Substitutions in a nanobody against a bacterial high-potential iron-sulfur protein

The target is a bacterial high-potential iron-sulfur protein: MSSNTPDNSRRRLLKMAATGALLAPFAKFTSQAAYAGGHEKKLELDNPQAKALQYVHVATESTSPLYKDGSICGNCIQWKGGDAEWGQCVLFAGVVVANAGWCSAWAKG

The starting nanobody, numbered sequentially rather than by an antibody scheme: QVQLVESGGGLVQAGGSLRLSCAASGSISNIILEGWYRQAPGKQRELVAAILAGVYTVYADSVKGRFTLSRDNAKNTVYLQMNSLKPEDTAVYYCNVLLSGMYWGQGTQVTVSS

In silico complex, binder last:
């Protein structure tokens, strides 16, 4: 990943040493853009996409005929939130969904 | 690998109809969701219609009763019949298939003039 970046760059100015930073020395600080789960807006139940996909914050409250016992966002193939209580799902860009929630596009991860 | 090719977009007057097609090729088994999203200028991409697990069709509230999603299994093609079109339906429409990740077509422009 890094990708094709940083370490072959030349210099800043200073005449710079073209070289000092060439070894990808930052491997130990690979923090992506700040995790946003705690700051992102939670998906609201009246959101049109949430309604269309029968999303609920608590899976066992689902009345969908597609609901399967034991399925939650947190064990869905599309879940990207790790162990967080609220996290990203590829179906709902720009918001977070409840780990304990569910929607009708659920598939086991 | 999955490739999706959309067709059927274009310019149409309000009240008119269009039929979008999405032909899928490649390894397409165990489809979780297949259907259509759209994105209007300055807006987020939104779900329009989808078939879930091959059997359950869902629609955004804004298109219910006007749009119909169907599938031709022999051709691996999904169709979106769009009737009673409104200027607010103007958008790029993207075919989408969800497997272990999302696959998108390149998009087809639909423009509805008043």
């Amino acid at each position: 990943m890094s990708s094709n970046t940083p370490d072959n760059s030349r210099r800043r100015l200073l005449k710079m040493a073209a070289t000092g930073a060439l070894l990808a020395p930052f491997a130990k600080f690979t923090s992506q853009a700040a995790y946003a789960g705690g700051h992102e807006k939670k998906l609201e139940l009246d959101n049109p996409q949430a309604k269309a996909l029968q999303y609920v914050h608590v899976a066992t409250e689902s009345t969908s005929p597609l609901y399967k016992d034991g399925s939650i966002c947190g064990n869905c193939i599309q879940w990207k939130g790790g162990d967080a209580e609220w996290g990203q799902c590829v179906l709902f860009a720009g918001v977070v969904v409840a780990n304990a929630g569910w929607c009708s596009a659920w598939a086991k991860g | 690998q999955v490739q999706l090719v959309e067709s059927g977009g274009g310019l149409v007057q309000a009240g008119g109809s269009l039929r979008l097609s999405c032909a899928a090729s490649g390894s397409i088994s165990n489809i979780i969701l297949e259907g259509w999203y759209r994105q209007a200028p300055g807006k987020q991409r939104e779900l329009v219609a989808a078939i879930l697990a091959g059997v359950y069709t869902v629609y955004a509230d804004s298109v219910k009763g006007r749009f119909t999603l169907s599938r031709d299994n022999a051709k691996n093609t999904v169709y979106l019949q769009m009737n009673s079109l409104k200027p607010e339906d103007t958008a790029v429409y993207y075919c989408n298939v969800l497997l272990s990740g999302m696959y998108w077509g390149q998009g087809t422009q639909v423009t509805v003039s008043s």

All structures and binding outcomes here are computed, and none is measured.

Trial 1. L98I changes the binder's CDR3, where Leu98 rests against the target's Gln78 and Leu91. Introducing it decreases predicted affinity relative to the template, the best design so far and at present the starting sequence. The variant cannot be placed reliably on the target. Isoleucine is equally hydrophobic but branches nearer the backbone, so shape may matter here.

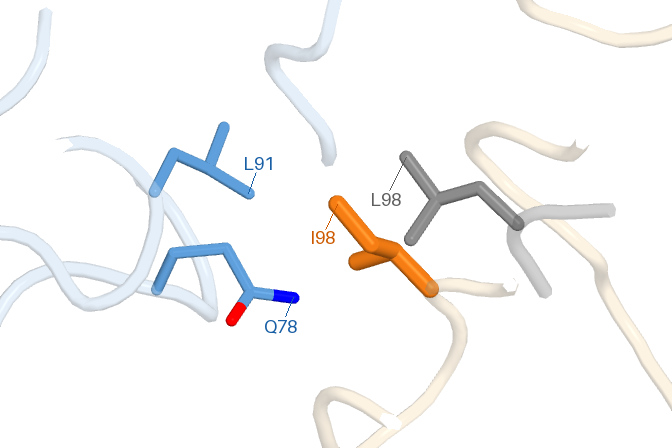
L98I beside target Gln78 and Leu91, with the old side chain gray, the new one orange and target residues blue. Throughout, dashed lines are the polar contacts of just the one model drawn; the text goes by what most predictions agree on, which may be fewer bonds.

Trial 2. I32Y/L98W/S100K replaces CDR1 Ile32, which contacts target Ala105 and Ala107, along with Leu98 and Ser100, which grazes target Ile77 and Gln78. The combination greatly weakens predicted binding. No dependable complex emerges. All three side chains grow, so crowding is plausible.

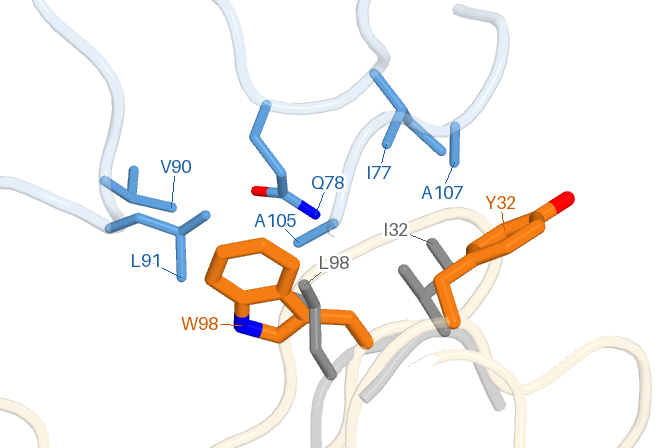
L98W and I32Y with target Gln78, Leu91, Ala105 and Ala107.

Trial 3. L52K/V58Y/L98Y alters Leu98 and two CDR2 residues: Leu52 lies against target Leu53, Leu66 and Ser104, and Val58 brushes target Ala52 and Leu53. For this variant, binding is expected to deteriorate sharply. Its placement is uncertain. A charge among leucines could be costly, as could either bulky tyrosine.

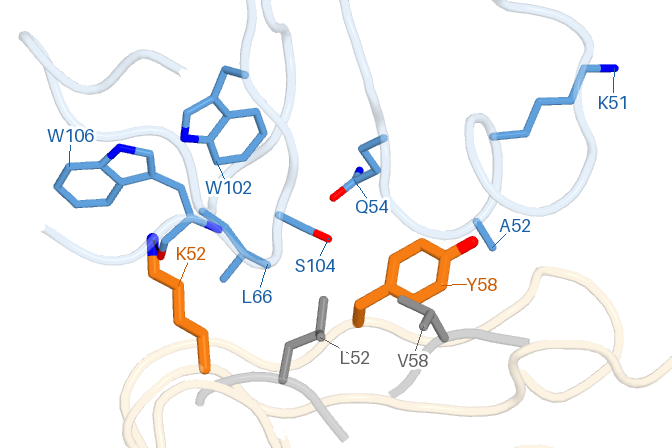
L52K and V58Y near target Ala52, Leu66 and Ser104.

Trial 4. L52N/Y56K/L99F changes Leu52, CDR2 Tyr56, which touches target Gln54 and Leu66, and CDR3 Leu99, whose backbone hydrogen-bonds to target Gln78. Once these substitutions are made, the modeled interaction is badly undermined. The binding geometry is unresolved. Both residues beside target Leu66 become much more polar, which may sacrifice hydrophobic contact.

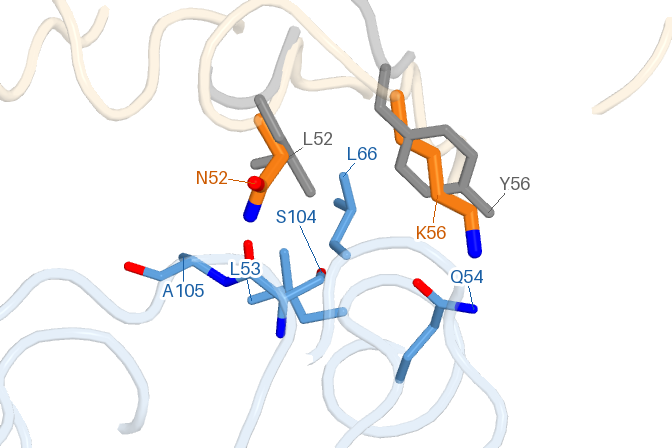
L52N and Y56K laid onto the template's pose, near target Leu53, Gln54 and Leu66.

Trial 5. L52I/Y56L/V58N replaces three CDR2 residues that together face target Ala52, Leu53, Gln54, Leu66 and Ser104. The modeling suggests that it loosens binding greatly versus the template. No trustworthy arrangement is found. Losing the aromatic ring at 56 or making 58 polar might contribute, but the effects cannot be separated.

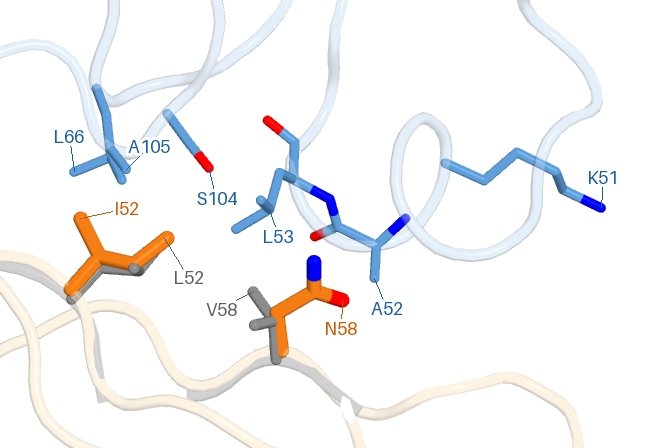
L52I and V58N laid onto the template's pose, near target Ala52, Leu53 and Leu66.

Trial 6. L98A shortens the side chain that meets target Gln78 and Leu91. This substitution within the binding region disfavors predicted binding. The variant has no well-defined position on the target. A lone methyl group probably cannot fill the space that leucine occupies.

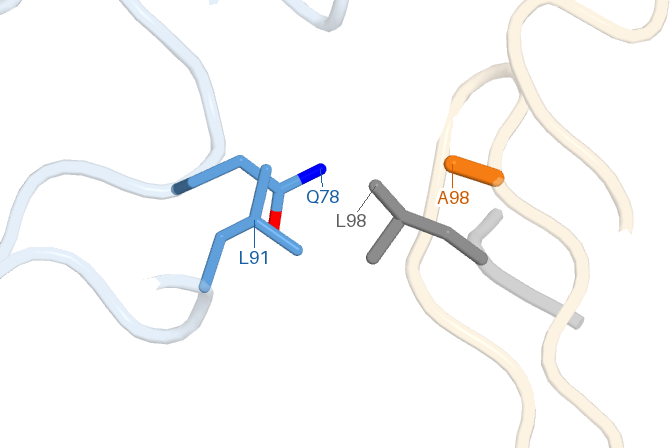
L98A beside target Gln78 and Leu91.

Trial 7. L33F/L98M/S100P changes Leu98, Ser100 and CDR1 Leu33, which lightly touches target Leu53, Leu91 and Ala105. Introducing the set decreases predicted affinity. The complex is too uncertain to assign contacts. Methionine keeps position 98 nonpolar, but its different shape, the added ring or proline's stiffness could each disturb the fit.

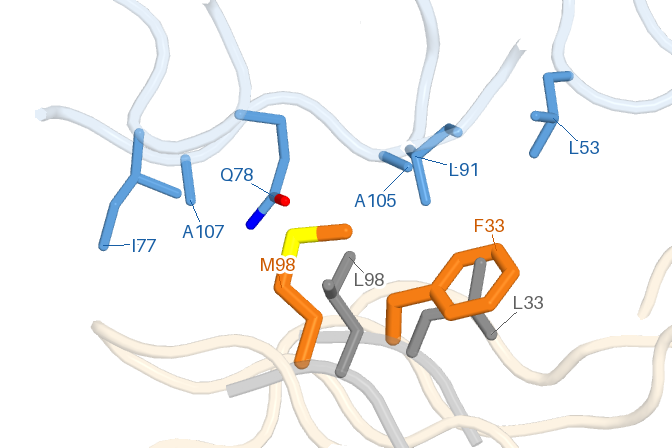
L98M and L33F near target Leu53, Gln78, Leu91 and Ala105.

Trial 8. L52I acts alone on the leucine contacting target Leu53, Leu66 and Ser104. It strengthens predicted binding, and the variant becomes the template. Ile52 retains only the contact with target Ser104, so the contacts do not explain the gain. L52I by itself is therefore an unlikely cause of the loss in trial 5.

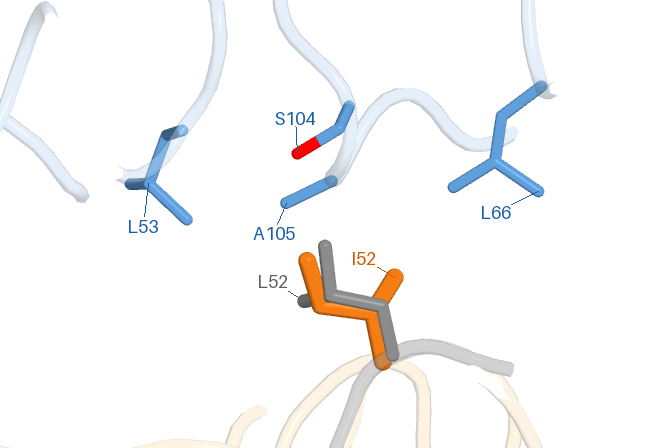
L52I with target Leu53, Leu66, Ser104 and Ala105.

Trial 9. L98D puts a carboxylate where leucine meets target Gln78 and Leu91. For this variant, binding is expected to deteriorate severely. No reliable pose results. The loss exceeds that seen with isoleucine or alanine, plausibly because a charge must shed water to sit beside target Leu91.

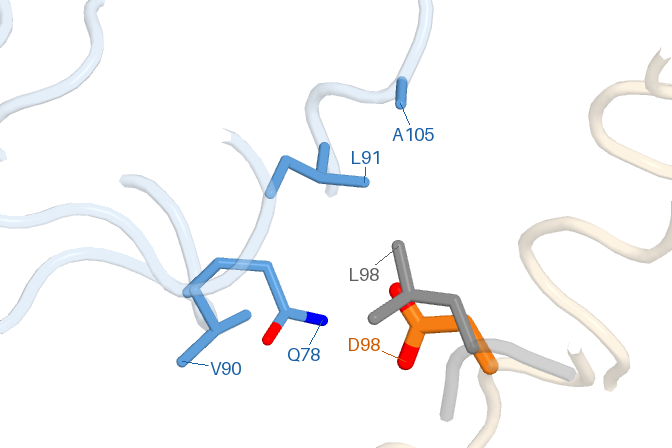
L98D laid onto the template's pose, near target Gln78, Val90 and Leu91.

Trial 10. Y56R replaces the tyrosine that now leans only on target Leu66. Once it is made, the computed interaction is heavily undermined. The binder's orientation becomes unclear. A flexible, charged arginine is probably a poor stand-in for a ring lying against leucine.

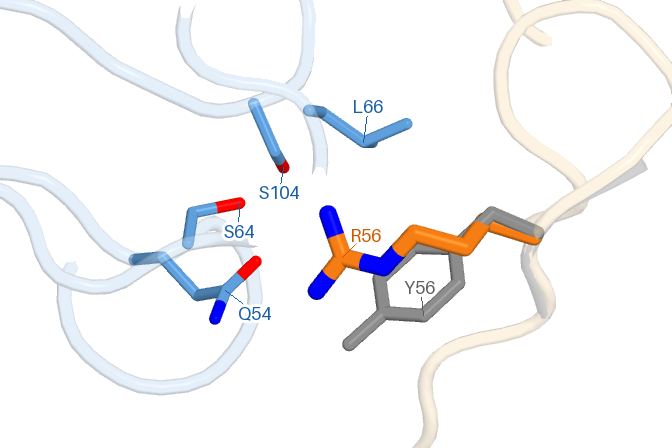
Y56R laid onto the template's pose, near target Gln54, Ser64 and Leu66.

Trial 11. Y56F/L98F/G101N alters Tyr56 at target Leu66, Leu98 at target Gln78 and Leu91, and CDR3 Gly101, which just reaches target Gln78. The modeling suggests much looser binding than the template's. Contacts cannot be assigned with confidence. Given the single substitutions at 98, L98F is a suspect, although the lost hydroxyl or glycine may matter too.

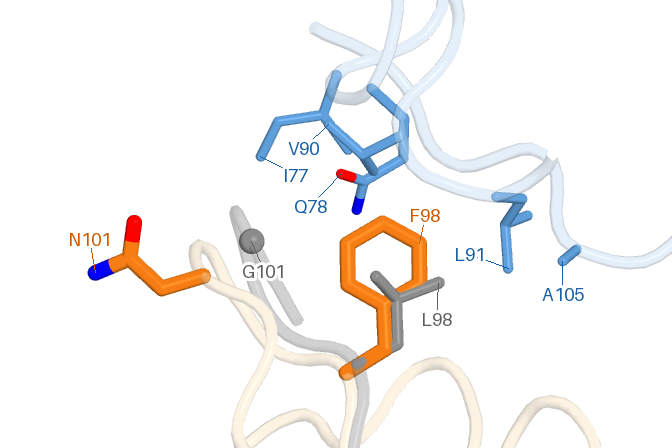
L98F and G101N laid onto the template's pose, near target Ile77, Gln78 and Leu91.

Trial 12. I52L/V55G/L99I reverts Ile52, which touches target Ser104, trims CDR2 Val55, which has no lasting target contact, and replaces Leu99, the backbone partner of target Gln78. Together these favor predicted binding, and all three enter the template.

Leu52 contacts target Ser104 and Ala105, Gly55 stays off the target, and Ile99 keeps the backbone hydrogen bond. The binder's framework Tyr37 gains a hydrogen bond to target Gln49, while its Ser100 loosens from target Ile77. Glycine may let CDR2 settle differently, but no substitution can be credited individually.

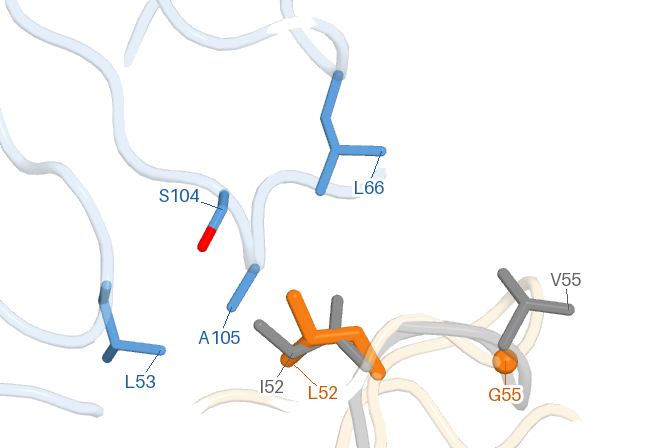
I52L and V55G near target Leu53, Leu66, Ser104 and Ala105.

Trial 13. L52I/Y59H/I99M changes Leu52 at target Ser104 and Ala105, CDR2 Tyr59, which skims target Ala52, and Ile99, bonded to target Gln78. Introducing the set decreases predicted affinity. Ile52 trades target Ala105 for Leu66, His59 and Met99 keep their predecessors' contacts, and binder Val58 closes on target Ala52. These contacts offer no clear cause. L52I helped in trial 8, so either its effect depends on context or the other substitutions outweigh it.

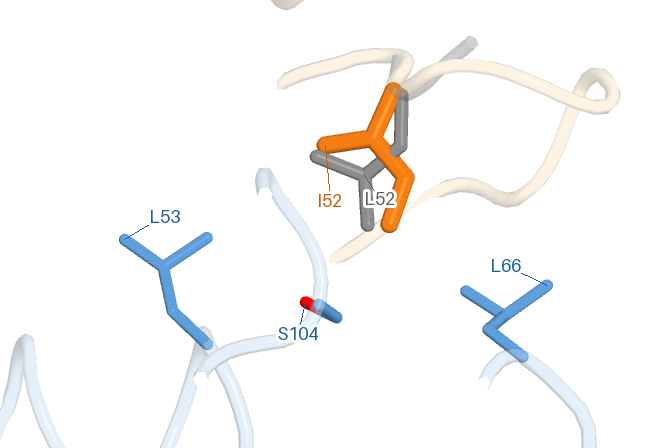
L52I near target Leu53, Leu66 and Ser104, with the old binder laid onto the new pose.

Trial 14. V58L/L98D/S100P replaces Val58, in faint contact with target Ala52, Leu53 and Ser104, Leu98 at target Gln78 and Leu91, and Ser100 at the edge of target Gln78. It greatly weakens predicted binding. No convincing complex forms in the model. L98D was very damaging alone and may be enough to account for this.

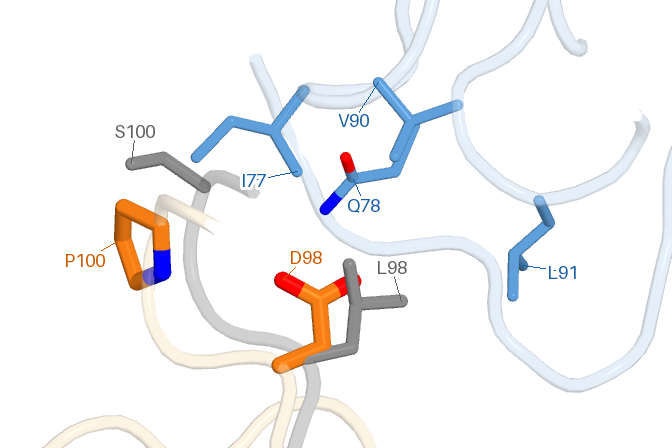
L98D and S100P laid onto the template's pose, near target Ile77, Gln78 and Leu91.

Trial 15. V58F/L98V/S100P revisits the same three residues, with the same starting contacts. For this variant, binding is expected to deteriorate markedly. Its position on the target is undetermined. Valine is shorter than leucine and branches early like isoleucine, so it may fit poorly at 98, though the other substitutions remain possible causes.

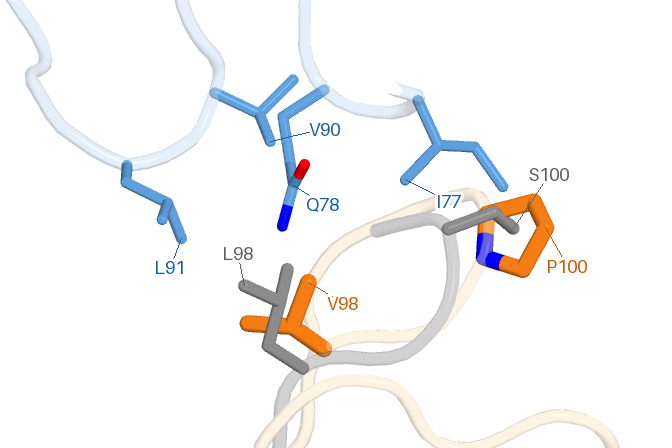
L98V and S100P near target Ile77, Gln78, Val90 and Leu91.

Trial 16. I32L/L98M/I99L exchanges nonpolar residues at Ile32, against target Ala105 and Ala107, Leu98, against target Gln78 and Leu91, and Ile99, bonded to target Gln78. Once they are made, the predicted interaction is strongly undermined. No credible pose remains. Since the chemistry hardly changes, the result suggests that side-chain shape matters at one or more of these positions.

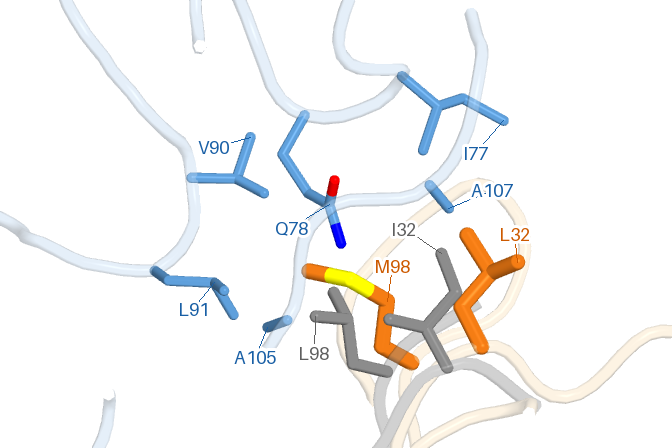
L98M and I32L with target Gln78, Leu91, Ala105 and Ala107.

Trial 17. A53R/S100A/M102Q changes CDR2 Ala53, which has no consistent target contact, Ser100, which grazes target Gln78, and CDR3 Met102, now against target Leu91. The modeled complex suggests tighter binding, and this variant becomes the template.

Arg53 brushes target Leu66 and Ala107, Ala100 sits against target Ile77, and Gln102 meets target Val90. The backbone of binder Gly101 gains a hydrogen bond to target Gln78. A small nonpolar residue beside Ile77 and the added bond could seat CDR3 more firmly, though the gain belongs to the whole set.

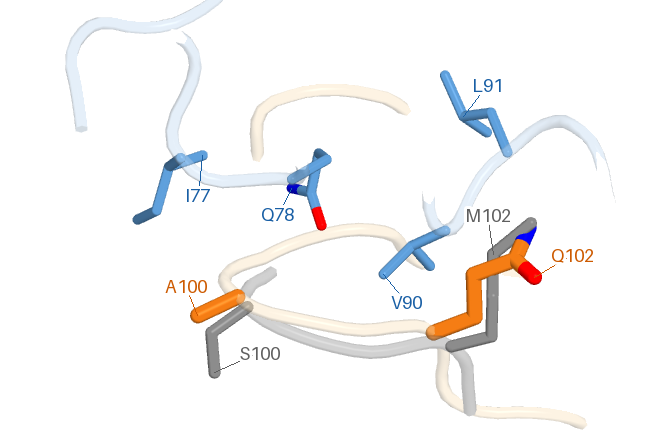
M102Q and S100A near target Ile77, Gln78, Val90 and Leu91.

Trial 18. L33Q/Y56F/G101L replaces Leu33, marginally touching target Leu53, Leu91 and Ala105, Tyr56, now on target Pro65 and Leu66, and Gly101, bonded to target Gln78. The combination strongly disfavors predicted binding.

The binder adopts a different pose. Gln33 hydrogen-bonds to target Gln78, Phe56 moves to target Pro48 and Gln49, and Leu101 loses the backbone bond and only skims target Lys68. The earlier arrangement may need glycine's compactness, tyrosine's hydroxyl or a nonpolar residue at 33.

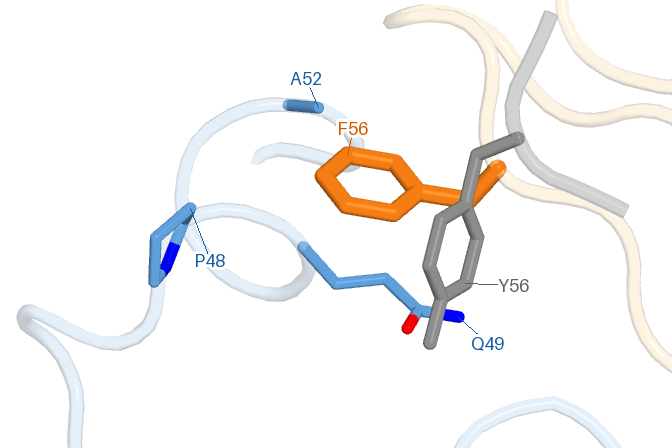
Y56F near target Pro48, Gln49 and Ala52, with the old binder laid onto the new pose.

Trial 19. V58I/I99N/A100Y alters Val58, lightly touching target Ala52 and Leu53, Ile99, bonded to target Gln78, and Ala100, against target Ile77. Introducing these substitutions greatly decreases predicted affinity.

The pose shifts. Ile58 contacts target Leu53, Tyr100 stays on target Ile77, and binder Leu47 gains a backbone hydrogen bond to target Gln49. However, Asn99 and Gly101 both lose their backbone bonds to target Gln78, and binder Tyr37 and Gln102 lose contact with target Gln49 and Val90, respectively. The large tyrosine or polar asparagine may displace CDR3.

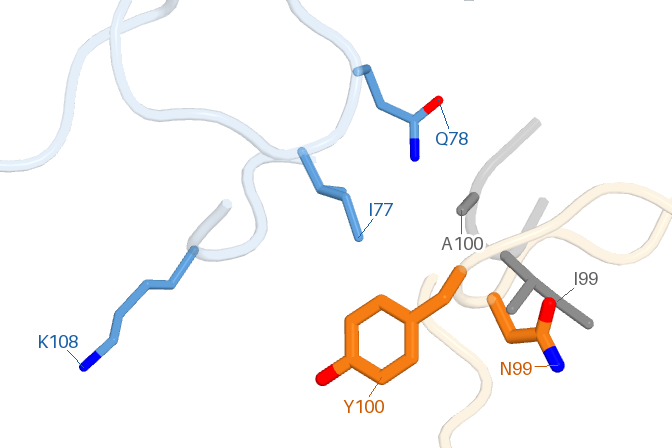
A100Y and I99N near target Ile77, Gln78 and Lys108.

The best design overall comes from trial 17 and carries A53R/V55G/L99I/S100A/M102Q, with position 52 back at leucine. It is predicted to bind far better than the starting nanobody, and its modeled interface is moderately confident.

Its sequence is: QVQLVESGGGLVQAGGSLRLSCAASGSISNIILEGWYRQAPGKQRELVAAILRGGYTVYADSVKGRFTLSRDNAKNTVYLQMNSLKPEDTAVYYCNVLIAGQYWGQGTQVTVSS

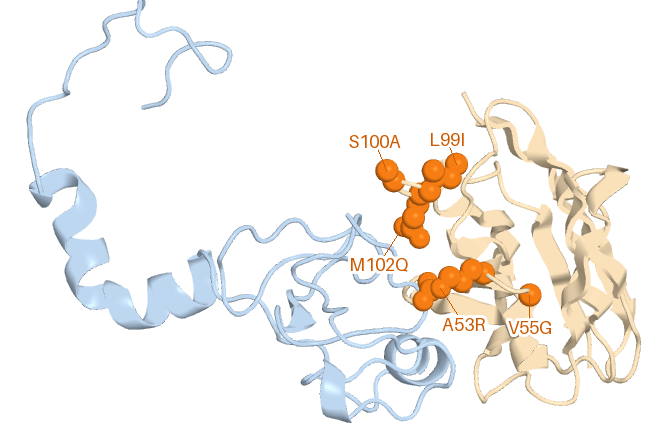
The whole final complex, with the target pale blue, the binder pale orange and side chains that differ from the start as orange spheres.

The predictions favor a binder whose CDR3 fits closely around target Gln78. Leucine at 98 covers Gln78 and Leu91, and every variant that replaces it fares worse. The backbones of binder Ile99 and Gly101 hydrogen-bond to Gln78, flanking a small nonpolar Ala100 against target Ile77, while binder Gln102 meets target Val90. Support for these last four residues comes only from combined substitutions.

In CDR2, the predictions favor leucine or isoleucine at 52 beside target Ser104, and tyrosine at 56 against target Pro65 and Leu66. The best design also keeps Ile32 on target Ala105 and Ala107. Its framework contributes Tyr37 at target Gln49, Leu47 at target Gln49 and Leu53, and an Asp61 salt bridge to target Lys51, although no trial varies these framework positions.

The clearest things to avoid are shortening, rebranching or charging binder Leu98, and putting arginine at 56. More tentatively, the predictions disfavor polar residues at 52 and bulky ones at 100 or 101, particularly where the backbone bonds to target Gln78 are lost.